Designing a nanobody against a strand and its loops on PagL

A stretch of beta strand poses two chemical problems for a binder. Its backbone offers hydrogen bonds only to a partner that lines up precisely, while its side chains need neighbors of suitable shape and polarity. The site considered here, on the lipid A 3-O-deacylase PagL from Umboniibacter, combines a tryptophan-rich strand with loops bearing polar and charged groups. The binder is a 124-residue nanobody. Every structure and outcome here is computed, not measured in an assay.

The target sequence: MKTLRRFTFILTLPLWVASALVHANNFDVHSLVLNVGGGKQFDASQDNQLVAFDVEWWAWNRSPRQTLSIGSSVAQWRTNANMGAKVVNVVSIYPQLTLYYPQDFPVGKVFFQVRALGPSWLSENALGDRHQSRNFAFNARLAAGIVTPNDWIISLSYQHISNAGWSRTNDGWDSPINLAIGRRF

The starting nanobody: QVQLVESGGGSVQAGGSLRLSCAASGSTSMLLAKAWFRQAPGKGREGVAVIRSSPYYADAVKGRFTISQDNAKNTLYLQMNSLKPEDTAMYYCAASTAYIPIFLLFEEGKYDYWGQGTQVTVSS

Predicted structure:
Amino acid sequence: MKTLRRFTFILTLPLWVASALVHANNFDVHSLVLNVGGGKQFDASQDNQLVAFDVEWWAWNRSPRQTLSIGSSVAQWRTNANMGAKVVNVVSIYPQLTLYYPQDFPVGKVFFQVRALGPSWLSENALGDRHQSRNFAFNARLAAGIVTPNDWIISLSYQHISNAGWSRTNDGWDSPINLAIGRRF
Amino acid sequence: QVQLVESGGGSVQAGGSLRLSCAASGSTSMLLAKAWFRQAPGKGREGVAVIRSSPYYADAVKGRFTISQDNAKNTLYLQMNSLKPEDTAMYYCAASTAYIPIFLLFEEGKYDYWGQGTQVTVSS
């Protein structure tokens, strides 16, 4: 029952955001992206879930295959760990690099996307058994996907929160597989 | 690395129509915004129409001018209908490789690439 409720919530929320993105035409941002996913925490006995809403405020095409952008993210992480905080809200700001595969396909342009270090503020300094020293960390994301001819974004991603060794405690936490859907403007 | 060349200018009587073209060459996949600007004699250069994901128009031309593009031909168009003598100007094609928010779309300083211009003259 509880696992099924979480699973149902995860599935229905992306559909509502996707409907809004289809009808949105005049947002003053470069992109809006919803990420939903989760998986087992590496080296721990907890499962994590992620829902994140990403906005690119600015972008610059440095070359035909390289886009630099500035974005922000509002995310909620959840875990089934027995102890510690079960929910962490995360706000991030970051530079992002998008690399396009040189060959175009009928389905769209294939990309790989990197967010290596994004300054992030955490509502809790731990997610379950995974501890940070502070309510501050870095957001990292690797993604691969497509941008359709109609400017829809569809991708799979990995997302990670850690202090990158900045403090003594650097457990970090992961969402191994996330589905992303979004749109460019 | 991007070159823009305008064509289609000329003389027409008031109430007439013209269609301007801007051929883009080079690394055109880098362009995030494309625009038409114009400069009347003795005046500053002003934005006319911009296309990003959607078209945007200066108030003076709304309903009369239509911006469009053909990505297969790397060509930007400006259809100008119901022309008035005050539309007389040198028309320039411009493009940017950076995202430009709506409130800055008509700022000429946000555009990296410019054509040489094509003259449009509307007689009474």

Residues are numbered sequentially along each chain, not by an antibody scheme. At the start, the nanobody's CDR1 loop lies against the target's Ala59, Asn61, Ser63 and Pro64, and CDR2 reaches Asp28 and Phe185. CDR3 pairs with the target's backbone at Ala59 and Asn61 and also meets Asp28. Each trial makes one or more swaps in the baseline, the best design so far, which changes only when a variant improves on it.

In silico, M30S should sharply lower affinity for the target. Met30 in CDR1 rests against the target's Asn61, Ser63 and Pro64, and its backbone hydrogen-bonds to Asn61. With serine, the model finds no reliable way to place the binder. A small polar side chain probably gives up too much nonpolar contact beside the proline ring.

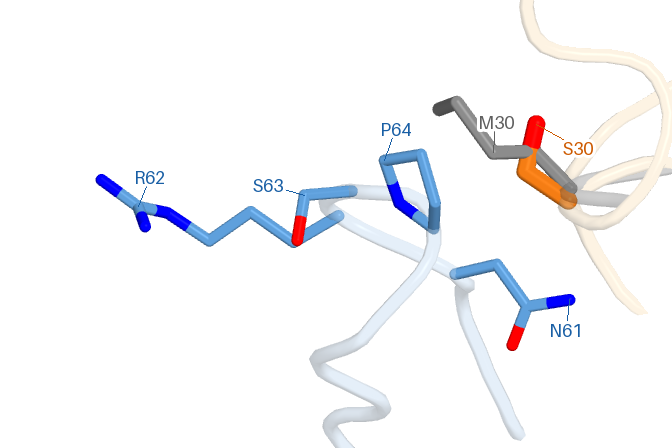
M30S overlaid on the baseline pose near Asn61, Ser63 and Pro64, with the old side chain gray, the new one orange and target residues blue. In every panel, a dashed line is a polar contact in that particular model; some don't hold up in repeat predictions, and the text doesn't count them.

Under T97H, predicted binding is worse. Thr97 in CDR3 pairs backbone to backbone with the target's Asn61. Histidine keeps that bond and adds contact with Trp60, but the binder's Arg52 loses its salt bridge to the target's Asp28 and leans on Phe185. The lost charge pair may outweigh the new packing.

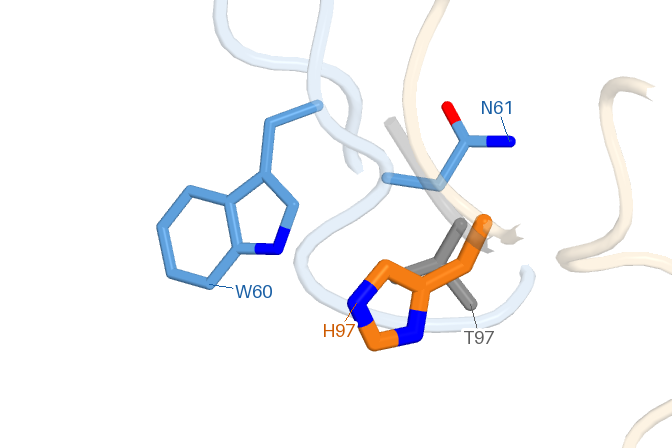
T97H beside the target's Trp60 and Asn61.

The binder with R52N+A98G is predicted to fall far short of the baseline, and its placement is uncertain. Asparagine cannot supply the positive charge that Arg52 in CDR2 offers the target's Asp28. Ala98 in CDR3 only grazes the strand from Trp58 to Trp60, but glycine could loosen the loop there. Either swap may be responsible.

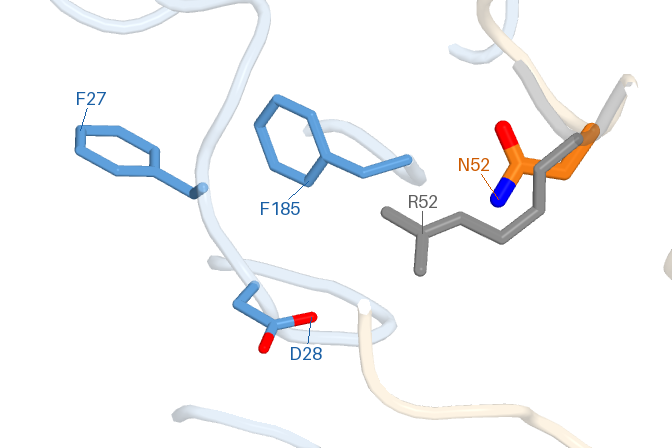
R52N overlaid on the baseline pose near the target's Phe27, Asp28 and Phe185.

L32W greatly weakens modelled binding. Leu32 in CDR1 sits against the target's Ala59 and Asn61, the same residues that CDR3 pairs with. No dependable complex emerges with tryptophan, whose broad, rigid ring may crowd that pairing.

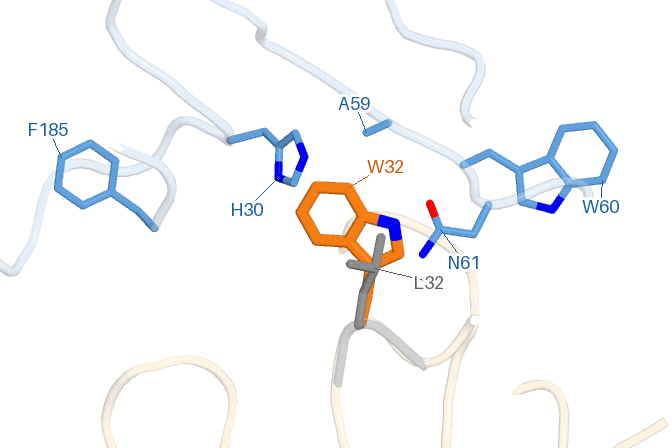
L32W overlaid on the baseline pose near the target's Ala59, Trp60 and Asn61.

For Y99K+P101Y, the predicted outcome is a large loss of affinity, with no settled pose. Tyr99 in CDR3 hydrogen-bonds to the target's Asp28 and the Val29 backbone, lies against Val29, His30 and Ala59, and pairs with the Ala59 backbone. Pro101 only brushes Asp28. Putting a charged lysine into a partly nonpolar spot could be costly, but this pair cannot tell us what either swap does alone.

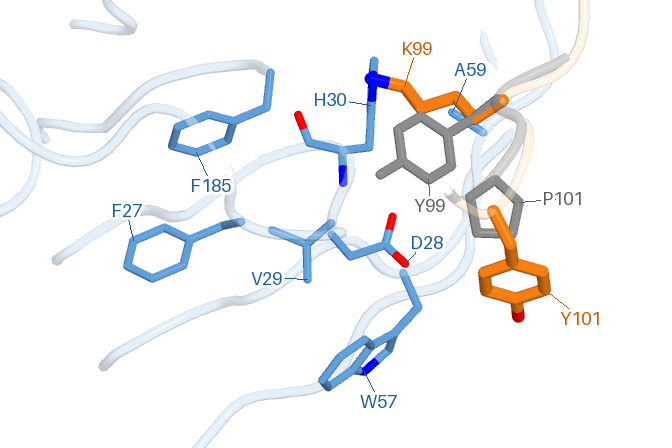
Y99K+P101Y overlaid on the baseline pose near the target's Asp28, Val29, His30, Trp57 and Ala59.

In silico, R52K should lower affinity considerably. Lysine retains the charge of the binder's Arg52, yet the model can no longer place the nanobody with confidence. The salt bridge to the target's Asp28 may depend on arginine's longer reach and its flat guanidinium group, which can donate several hydrogen bonds at once.

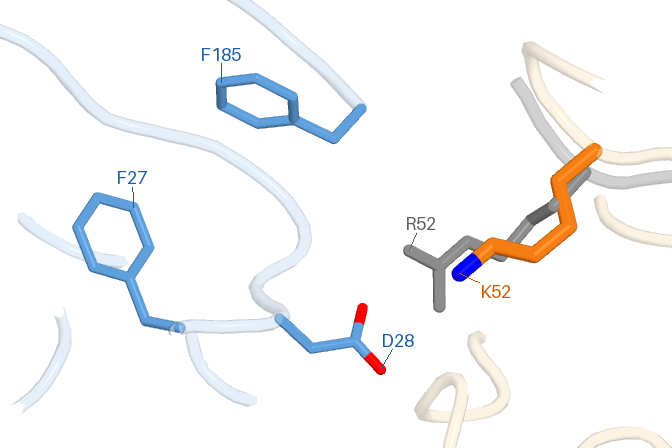
R52K beside the target's Phe27, Asp28 and Phe185.

Under S53F, binding is expected to be much worse. Ser53 in CDR2 touches the target's Phe185, so another aromatic ring might seem a natural partner. The variant has no trustworthy pose, however, which suggests that there is little room here or that the serine hydroxyl matters.

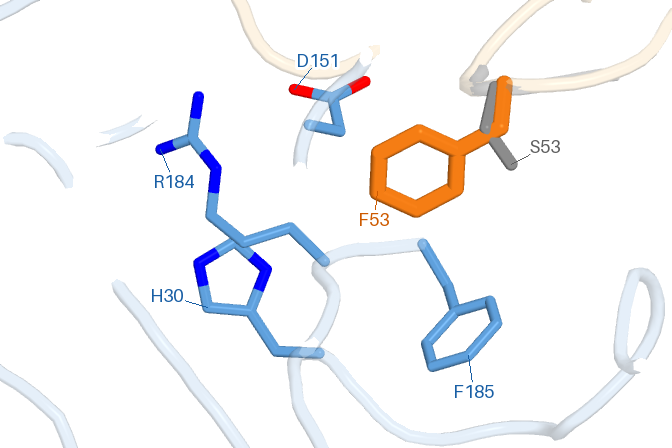
S53F overlaid on the baseline pose near the target's His30, Arg184 and Phe185.

The binder with Y56G+Y99P badly underperforms the baseline in the model and finds no clear position. Tyr56 in CDR2 has no lasting contact with the target. At binder position 99, proline removes both the aromatic side chain and the backbone NH, which could disrupt pairing with the target's Ala59. The added flexibility of Gly56 may also contribute.

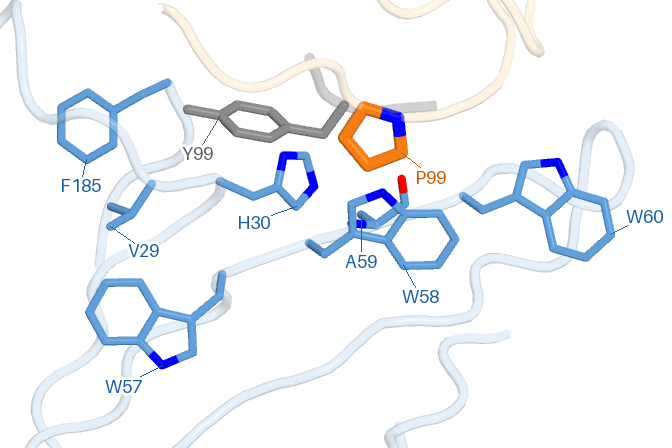
Y99P overlaid on the baseline pose near the target's Val29, His30, Trp58 and Ala59.

S27F is predicted to weaken binding severely. Ser27 in CDR1 makes only glancing contact with the target's Pro64, and phenylalanine leaves the complex poorly defined. So light a contact does not explain so large an effect.

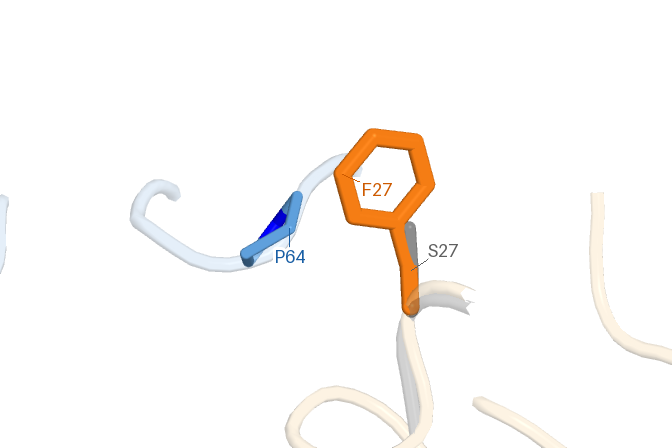
S27F overlaid on the baseline pose near the target's Pro64.

For F103Y, the prediction is a steep loss of affinity. Phe103 in CDR3 hardly reaches the target's Asp28, and tyrosine adds just a hydroxyl, yet no convincing pose results. The contacts offer no clear reason.

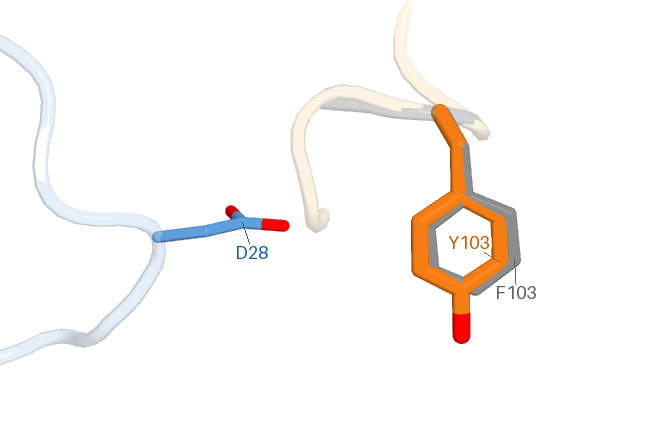
F103Y overlaid on the baseline pose near the target's Asp28.

In silico, R52S+S53T should reduce affinity greatly, and the binder's position is unresolved. This CDR2 pair removes the salt bridge to the target's Asp28 and adds a methyl group beside Phe185. The result fits the earlier arginine replacements, though threonine may share the blame.

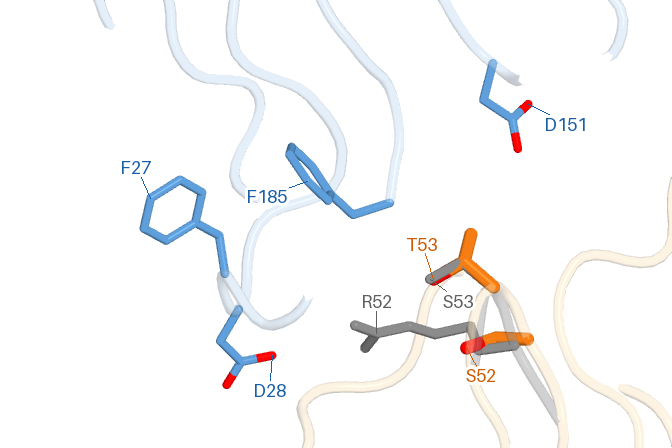
R52S+S53T overlaid on the baseline pose near the target's Phe27, Asp28 and Phe185.

Under M30V+Y99M, predicted binding is better. The binder's Val30 keeps all of methionine's contacts with the target's Asn61, Ser63 and Pro64, suggesting that a compact nonpolar group suffices where serine does not. Met99 gives up tyrosine's hydrogen bonds to Asp28 and Val29, but keeps the Ala59 pairing, extends its packing to Asp28, Trp57 and Trp58, and adds a bond from its backbone to Trp58. Elsewhere in the binder, Arg52 presses closer to Asp28 and Ile102 loses its backbone bond to that residue.

A flexible, uncharged side chain may follow the strand more closely than a ring does, although neither swap is tested alone. Both are carried into the new baseline.

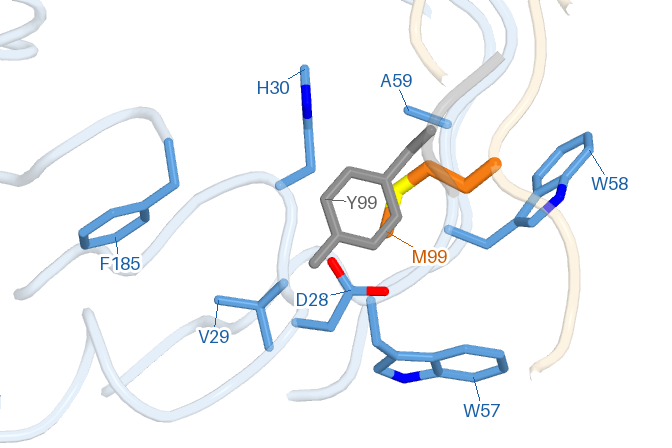
Y99M among the target's Asp28, Val29, His30, Trp57, Trp58 and Ala59.

The binder with S53Y is expected to trail the baseline by a wide margin. In this baseline, Ser53 in CDR2 hydrogen-bonds to the target's Asp28. Tyrosine also has a hydroxyl, but holds it much farther out, and the model cannot settle on a complex. As with phenylalanine, bulk is a plausible cause.

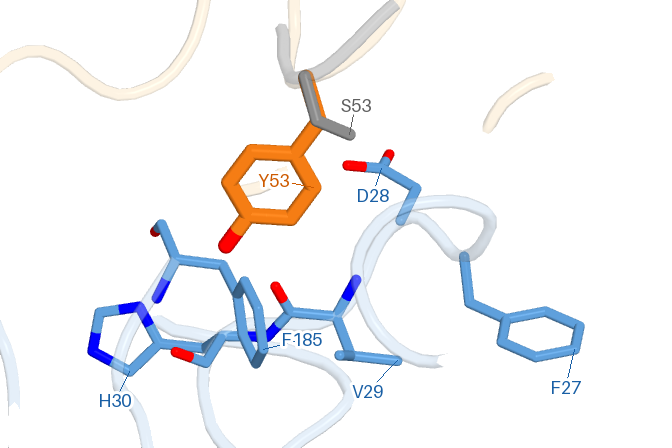
S53Y overlaid on the baseline pose near the target's Phe27, Asp28 and Phe185.

S29L+T97N greatly weakens computed binding and leaves the pose in doubt. Ser29 in CDR1 only skims the target's Asn61 and Pro64, while Thr97 in CDR3 now hydrogen-bonds to Trp60 as well as pairing with Asn61. Threonine's branched shape suits strand geometry better than asparagine does, which may matter, but the leucine's effect cannot be separated out.

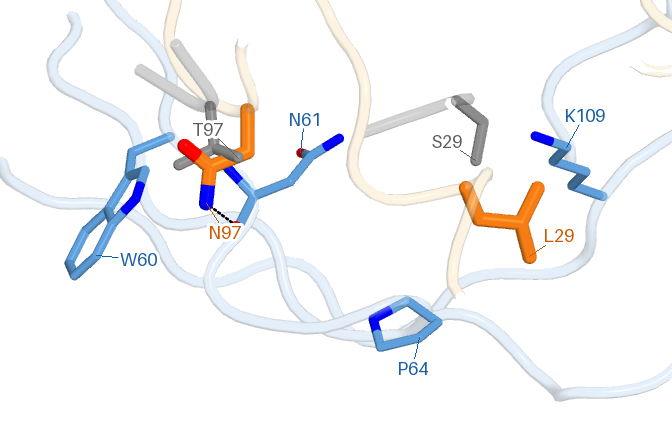
S29L+T97N near the target's Trp60, Asn61 and Pro64.

For Y56I, the predicted outcome is a gain of affinity. Neither tyrosine nor isoleucine at this CDR2 position stays in contact with the target. The nearby binder residue Ser54, however, gains a hydrogen bond to the target's Asn26, so the benefit may come indirectly through the shape of the loop. Ile56 joins the baseline.

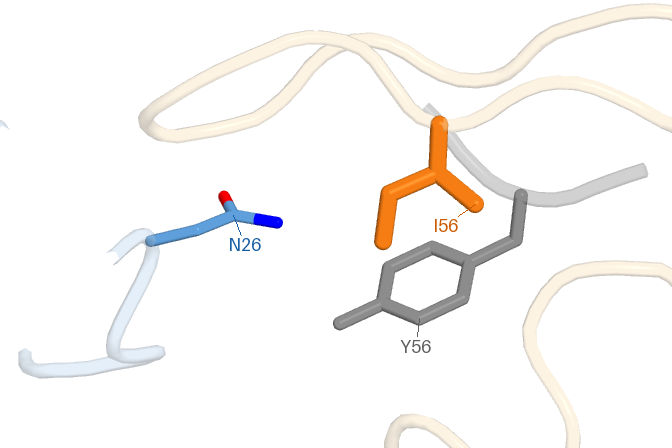
Y56I shown with the target's Asn26.

In silico, P101F should raise affinity. Pro101 in CDR3 has no persistent target contact in this baseline, whereas phenylalanine lies against Asp28, Trp57 and Trp58, taking over the Trp57 contact from the binder's Met99. An aromatic ring plausibly suits the broad faces of the two tryptophans.

CDR2 adjusts too. Arg52 loses some packing against the target's Asp28 but bonds to the Asn26 backbone, Ser53 meets His23, and Ser54 now bonds to Asn26 through its own backbone. Phe101 is carried forward.

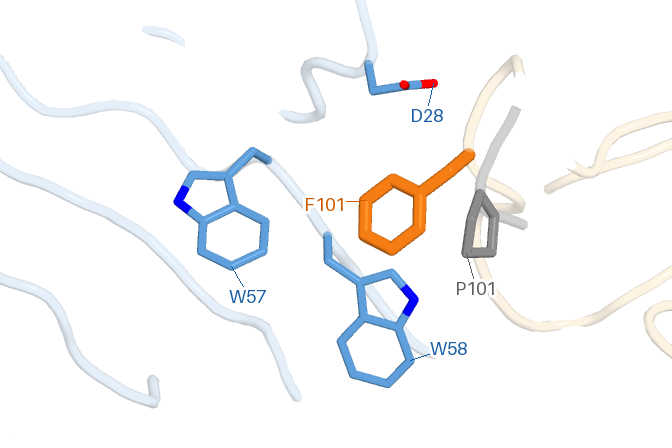
P101F beside the target's Asp28, Trp57 and Trp58.

Under F101I, modelled binding is worse. Isoleucine keeps none of the ring's steady contacts with the target's Asp28, Trp57 and Trp58. The binder's Met99 regains Trp57, but Ser53 loses its packing on His23, and Ile102 loses a backbone bond to Asp28 that had returned in the baseline. Being nonpolar is apparently not enough here, and the ring's reach and flatness probably count.

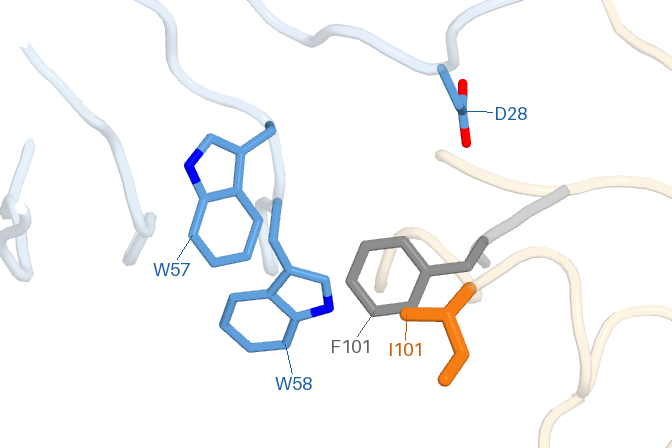
F101I near the target's Asp28, Trp57 and Trp58.

The binder with S53L+I100K is predicted to bind far less well than the baseline. Ser53 in CDR2 hydrogen-bonds to the target's Asn26 and the His23 backbone. Leucine touches His23 and Phe185 but forms neither bond, while Lys100 in CDR3, like the isoleucine before it, scarcely meets Asp28. The binder's Ser54 gains contact with Asn26, but Arg52 loses its bond there and Val30 loses packing against Asn61 and Ser63. The missing hydroxyl is a likely contributor, though the lysine cannot be cleared.

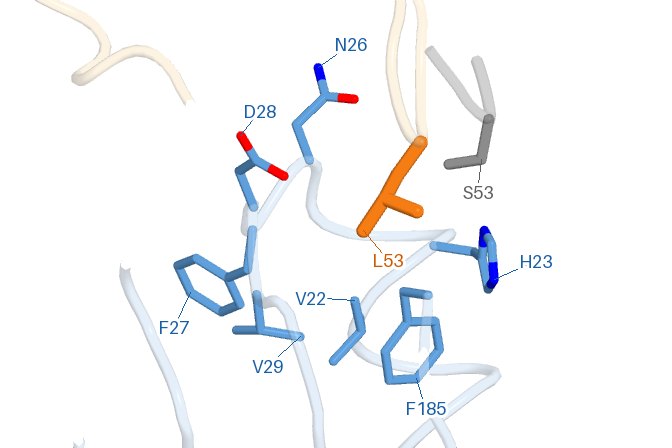
S53L near the target's His23, Asn26, Asp28 and Phe185.

The best design overall carries M30V+Y56I+Y99M+P101F. It is predicted to bind far better than the starting nanobody, and its interface is modelled with confidence.

Its sequence: QVQLVESGGGSVQAGGSLRLSCAASGSTSVLLAKAWFRQAPGKGREGVAVIRSSPIYADAVKGRFTISQDNAKNTLYLQMNSLKPEDTAMYYCAASTAMIFIFLLFEEGKYDYWGQGTQVTVSS

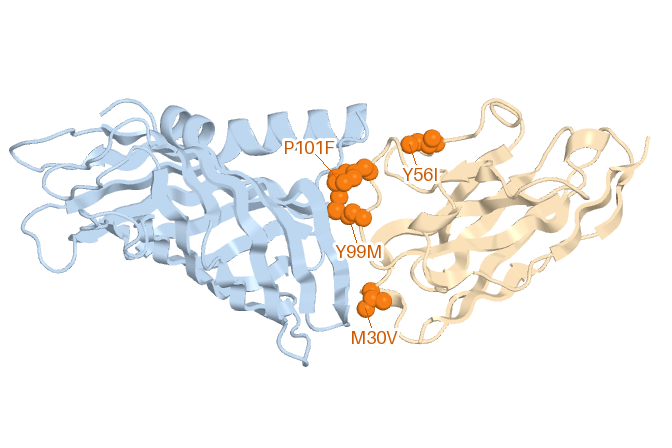
The final complex, with the target pale blue, the binder pale orange and the side chains that differ from the start as orange spheres.

The predictions favor a binder that pairs with the target's strand and covers the neighboring side chains. In CDR3, Thr97 and Met99 bond to the backbone of the target's Asn61 and Ala59, while Ala98 and an aromatic Phe101 lie against its tryptophans. In CDR1, moderate nonpolar side chains, Val30 and Leu32, cover the target from Ala59 to Pro64, although the evidence for Val30 and Met99 comes only as a pair.

The polar part of the site appears to want arginine at binder position 52 for the target's Asp28, supported by the binder's Ile102, and a small hydrogen-bonding serine at 53 for the target's His23 and Asn26. The binder's Ser54 adds a bond to Asn26, and isoleucine is preferred to tyrosine at 56 despite making no steady contact.

On the binder, the predictions argue against replacing Arg52, even with lysine, and against enlarging Leu32, Ser53 or Thr97. They also disfavor serine at 30 and isoleucine in place of the ring at 101. Light contact is no guarantee that a position is free to change, since single swaps at Ser27 and Phe103 both bring large predicted losses.